Scientist: The target is a DUF2267 domain-containing protein from Streptomyces.

Its sequence is: MPPELTPDQVMRAVAALEAAWASDDDALATLVQSGHGERSLAELVAQYGASRLQTVVLVATGIAHLDGAEQQEALTQWREGPVSLVTSVAMTMMSGWARAAGEDVQSTGDLARHALQAILSFTAIGDDPQGVRSLFAYLREDAVAHSS

The starting minibinder is: MSANGKPTPEEKAEMGREFDETFAEYKKLAAKAFKALDEMEEDPSKENKEEFLKEVRKNLPVELKAVLQAEKIIVN

Predicted complex (target, then binder):
């Protein structure tokens, strides 16, 4: 099981999502370059994207705001339903995509773009550019707030 | 559509049938992508990586359709 992303890794993943959304291939090319022994950007994007997708789905279902036994019952029912299956398959595909992409700029950018599209599908933002920019700002603030 | 903009019971049933059809197609494409994933994990050659990416890209339109349909069901 991969370790949790550090705040720096989250910030790189968010930067990749933003660069992919803006079609900024130069930024993506810079971000893709990893140091020796570092995890690839594609792996960070897939792990972050999957985690964020699961979060926005649980918020959209109302499960994230439940507590105790009520939340546990709702989670059990959700896990058996088709929404859970679609998101689970999507998360597995993103993981495989990251392994196939390696450090390829185009494949990593396509993965980031897909992850963002999936996340946005469970929000009210749609393709509103100001809403998407606000999402990126929120994601960066969230990474800093949870740095320890 | 009911007077308050919420789907009627009949409309909810149709949304469910549409999702089931989309999900059945998604499962078929996903099965092919999973097979390609297994092959790539056993042999991570350039050819197998490219074949996996080809298969997963076929999934993308139907995956997004399934996600959007699921979101409509969740919010109603």

All structures and effects here are predicted, and none comes from a binding measurement.

With that binder as the template, what does F19→W + L37→N do?

Colleague: Predicted affinity decreases sharply. In the binder's first helix, F19 rests against target P82, while L37 only grazes target T92, G96 and R99. The variant cannot be placed reliably on the target. Either the larger ring or the polar asparagine could be responsible.

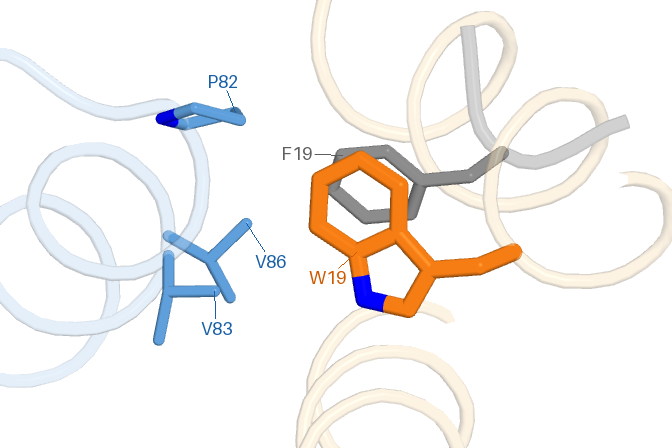
F19→W is shown with target P82, V83 and V86, with the old side chain gray, the new one orange and the target's residues blue. Each close-up shows one of several predicted models, with close polar atoms joined by dashes; the text follows the consensus of the predictions, so the two can differ.

Scientist: What about R57→H, in the second helix?

Colleague: Predicted binding is essentially unchanged. The arginine forms a salt bridge with target D110, whereas the shorter histidine finds no lasting partner. That suggests this bridge is dispensable. The template keeps R57.

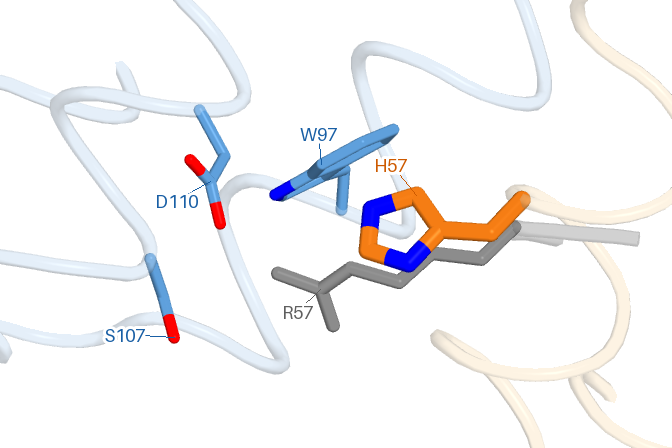
R57→H is shown with target W97, S107 and D110.

Scientist: And next door, V56→Y?

Colleague: It is predicted to be tolerated, with no real gain, so valine stays. Both side chains lie against target M93 and W97. There seems to be room for a ring, but it reaches no new partner.

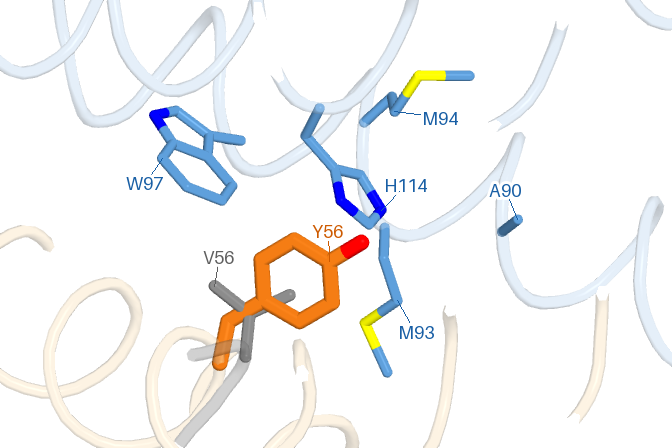
V56→Y is shown with target A90, M93, W97 and H114.

Scientist: How does E41→G fare?

Colleague: That design ranks far lower. Binder E41, in the first helix, pairs with the positive charge of target R99, and with glycine no dependable binding arrangement emerges. Glycine both removes the salt bridge and tends to loosen helices, so either effect may matter.

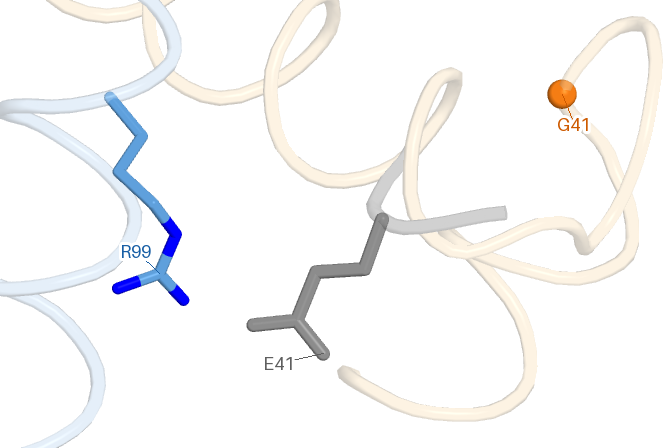
E41→G is laid onto the template's pose beside target R99.

Scientist: What happens with F52→I?

Colleague: It is expected to reduce affinity greatly. From the second helix, binder F52 covers target M93, G96 and W97, while the isoleucine variant has no convincing placement. A flat ring probably suits the shallow surface over a glycine better than a branched side chain does.

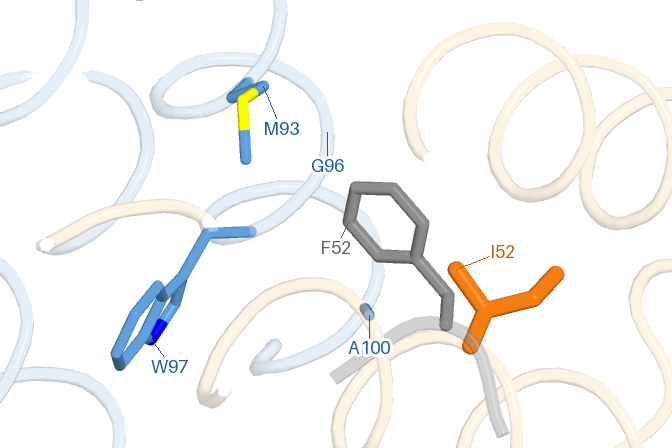
F52→I is shown with target M93, G96, W97 and A100.

Scientist: And K49→A, a turn earlier?

Colleague: Predicted binding is reduced. Binder K49 leans on target A100, and with alanine the binder's position becomes uncertain. The lysine's reach or its charge may be useful here.

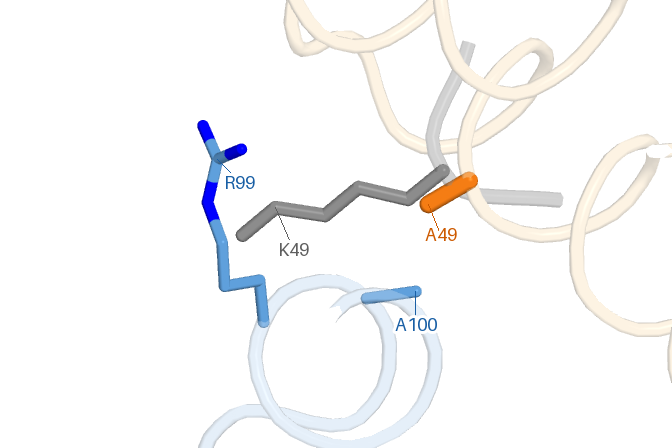
K49→A is shown with target R99 and A100.

Scientist: What comes of L37→Q + L53→M?

Colleague: The design ranks lower. Glutamine still only brushes target G96 and R99, and methionine keeps the contacts of binder L53 with target W97 and A100. Elsewhere, binder N59 reaches target M93, but binder F52 loses it, and the bridge from binder R57 to target D110 breaks. The pair may unsettle neighbouring packing, though neither change can be singled out.

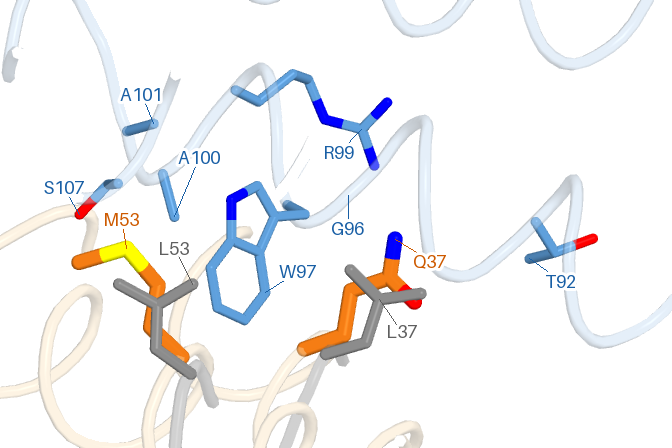
L37→Q + L53→M is shown with target T92, G96, W97, R99 and A100.

Scientist: How about L53→W + I74→D?

Colleague: The pair is predicted to be severely damaging. Binder L53 sits against target W97 and A100, and binder I74, at the far end of the second helix, against target T61 and V83. The variant has no trustworthy bound model. Tryptophan might crowd its site, or aspartate might bring charge into a largely nonpolar patch.

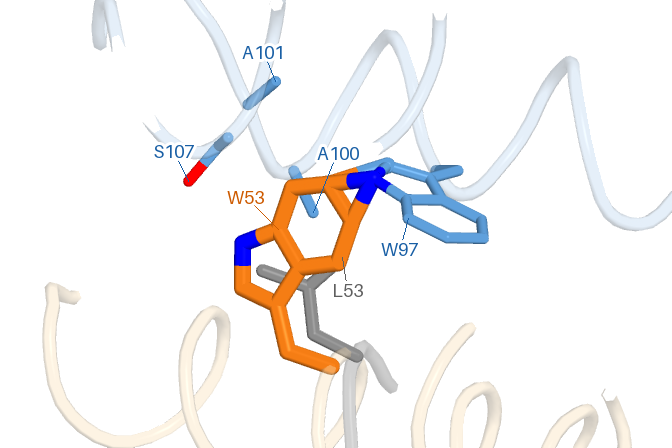
L53→W is shown with target W97, A100, A101 and S107.

Scientist: What does K49→L do?

Colleague: Predicted affinity decreases steeply. Where lysine meets target A100, leucine leaves the complex poorly defined. Since alanine also ranks lower, a nonpolar side chain seems insufficient, and lysine's charge or flexible length may count.

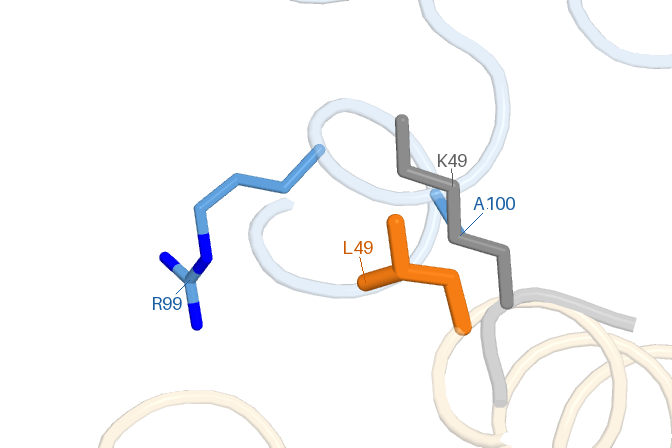
K49→L is shown with target R99 and A100.

Scientist: And F52→D + V67→T?

Colleague: This design ranks much lower. In the template, F52 lies over target M93, G96 and W97, and V67 touches target F122. Both become more polar, and the binder has no reliable placement. Losing the ring is a plausible cause, given F52→I, but threonine may contribute.

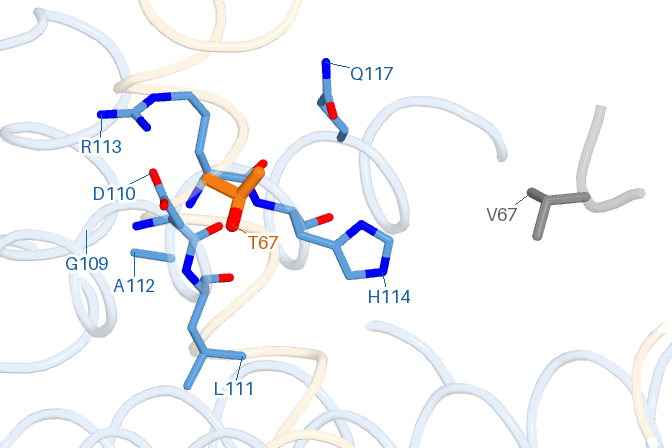
V67→T is laid onto the template's pose, with target D110, R113, H114 and Q117 among the residues drawn.

Scientist: What about E71→Y?

Colleague: Predicted affinity increases greatly, and this design becomes the template. Late in the second helix, the glutamate contacts only target F122. Tyrosine keeps that partner and adds target A60 and T123, while binder L64 gains target A118. An aromatic ring probably fits this largely nonpolar patch better than a carboxylate, which is costly to remove from water.

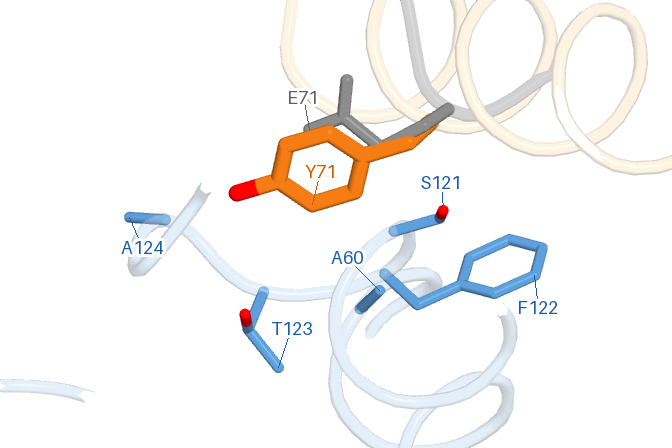
E71→Y is shown with target A60, S121, F122, T123 and A124.

Scientist: How does E63→Q compare with that template?

Colleague: It is expected to reduce affinity. Midway along the second helix, either side chain touches target A90 and hydrogen-bonds to target H114. However, binder V56 loses target M93, and binder L64 loses target A118. The charge may strengthen the hydrogen bond, but the local contacts alone do not explain the drop.

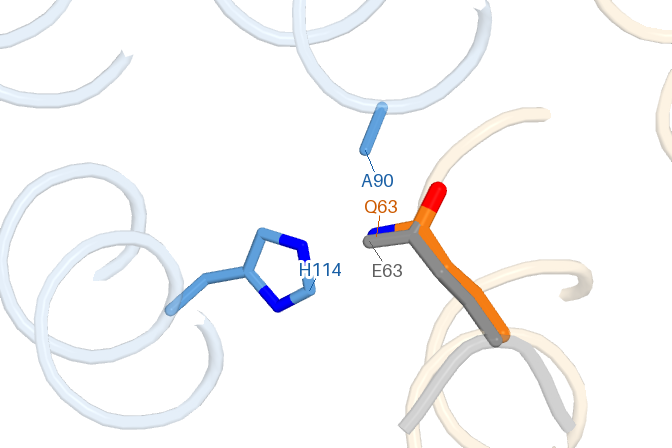
E63→Q is shown with target A90 and H114.

Scientist: What happens with Y26→W + M40→Q?

Colleague: Predicted binding is greatly reduced. Both lie in the first helix. Tryptophan keeps the tyrosine's contacts with target V86 and V89 and adds L85. Binder M40 meets target G96 and A100, whereas glutamine retains only A100. Binder A66 also loses target V86, and binder I74 loses target V83. The lost packing may outweigh the gain.

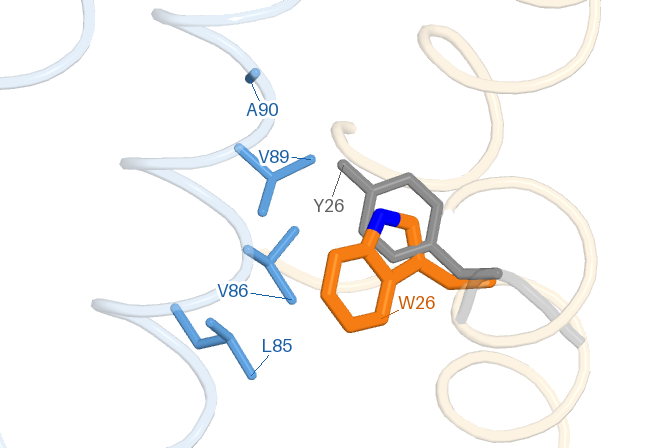
Y26→W is shown with target L85, V86, V89 and A90.

Scientist: And V67→W?

Colleague: It ranks about level, so the template stands. Valine touches target S121 and F122, while tryptophan spreads across target L53, V86, A90, A118 and F122. Meanwhile binder L64, A66 and I74 lose target A118, V86 and V83, respectively. The large ring seems to gain its contacts at its neighbours' expense.

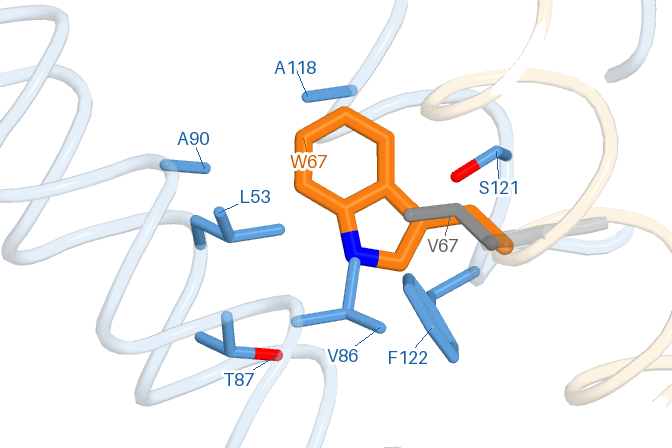
V67→W is shown with target L53, V86, A90, A118 and F122.

Scientist: What does Y26→W + V67→M give?

Colleague: Predicted binding is improved, and both changes enter the template. Binder W26 again adds target L85. Methionine keeps target F122, gives up S121 and reaches target L53, V86 and T87. Nearby contacts shift too: target T61, for example, passes from binder I74 to Y71. Flexible methionine may fill this hydrophobic site comfortably, although neither change is seen alone. W26 appears compatible with a gain, which casts suspicion on M40→Q in the earlier pair.

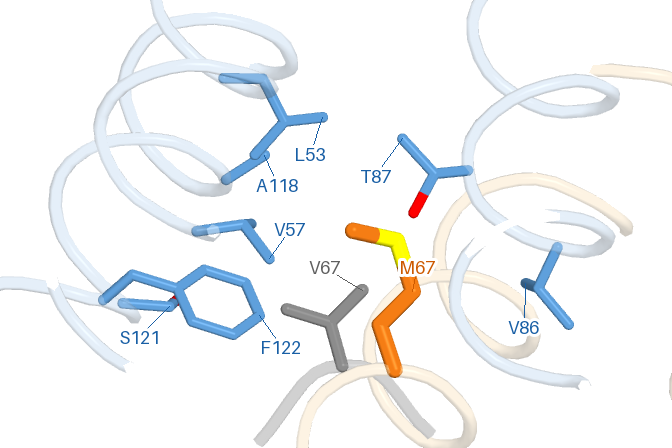
V67→M is shown with target L53, V86, T87 and F122.

Scientist: How about L37→V + V75→L?

Colleague: Together they are predicted to be very damaging. Valine settles on target G96, which binder L37 only skims. Near the binder's end, leucine loses the faint contact of V75 with target A60 and T61. Binder F52 gains target A100, but binder E63 loses target V86, and binder M67 trades target L53 and T87 for A118. These shifts do not clearly explain so large a drop.

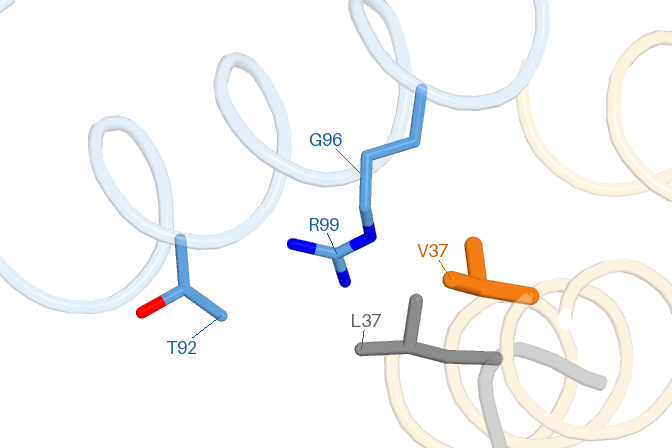
L37→V is shown with target T92, G96 and R99.

Scientist: And F34→Y, in the first helix?

Colleague: Predicted affinity stays about the same, and the template keeps F34. Either ring lies against target V89, T92 and M93, so the hydroxyl seems to add little. A new hydrogen bond from binder E63 to the backbone of target A90 brings no evident benefit.

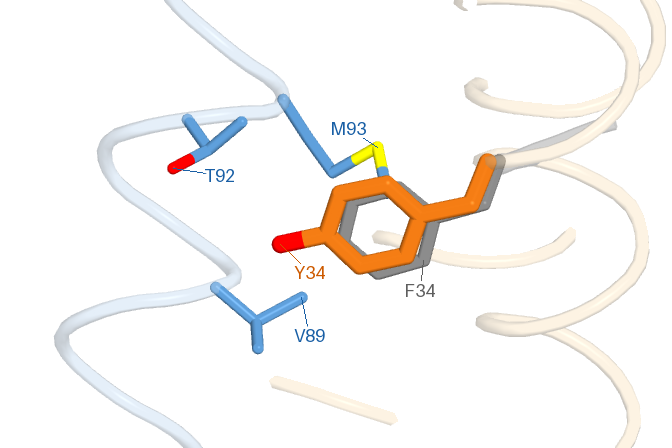
F34→Y is shown with target V89, T92 and M93.

Scientist: What does L68→K do?

Colleague: It is expected to enhance affinity, and it joins the template. In the second helix, leucine touches target S121 and F122, while lysine keeps only S121. Binder F19 gains target V83, binder F23 regains target L85, and binder E63 recovers its hydrogen bond to target H114. Against that, binder E63, M67 and Y71 lose target V86, L53 and T61, respectively. Lysine may suit a partly exposed edge, but its own contacts do not account for the gain.

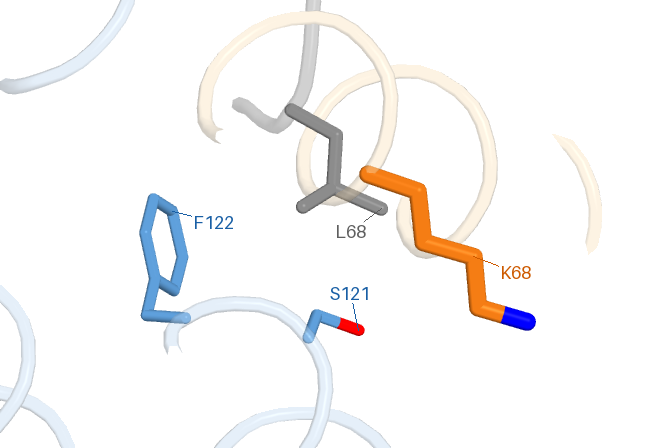
L68→K is shown with target S121 and F122.

Scientist: Which design ranks highest overall?

Colleague: The one carrying Y26→W + V67→M + L68→K + E71→Y. It ranks far above the start, and its interface is predicted with confidence.

Its sequence is: MSANGKPTPEEKAEMGREFDETFAEWKKLAAKAFKALDEMEEDPSKENKEEFLKEVRKNLPVELKAMKQAYKIIVN

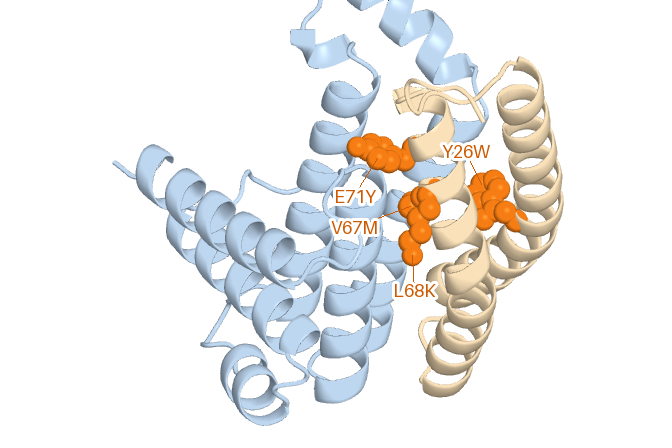
The whole final complex is shown with the target pale blue, the binder pale orange and the side chains that differ from the start as orange spheres.

Scientist: So what does this target want from a binder?

Colleague: The predictions favor a broad hydrophobic face on two helices, with polar residues at particular sites. On the first helix, aromatic residues at 19, 23, 26 and 34 cover the target from P82 to M93. On the second, F52 lies over target M93, G96 and W97, supported by binder L53, V56 and L60.

The clearest predicted gain is tyrosine at binder position 71, which in the final design meets target A60 and S121 through A124 and hydrogen-bonds to the A124 backbone. Binder M67 and W26 are favored as a pair. Among the binder's charged residues, the predictions favor E41 opposite target R99, E63 beside target H114, and lysines at 49 and 68. The binder is predicted to tolerate tyrosine at 34 or 56 and histidine at 57.

They argue against removing the binder's ring at 52, or placing glycine at 41, alanine or leucine at 49, or glutamine at 63. Binder F19, L37, M40, L53, I74 and V75 are safer kept, though that evidence comes only from paired changes. Extra contacts alone need not raise predicted affinity, as V67→W shows, so a larger side chain should also be judged by what its neighbours lose.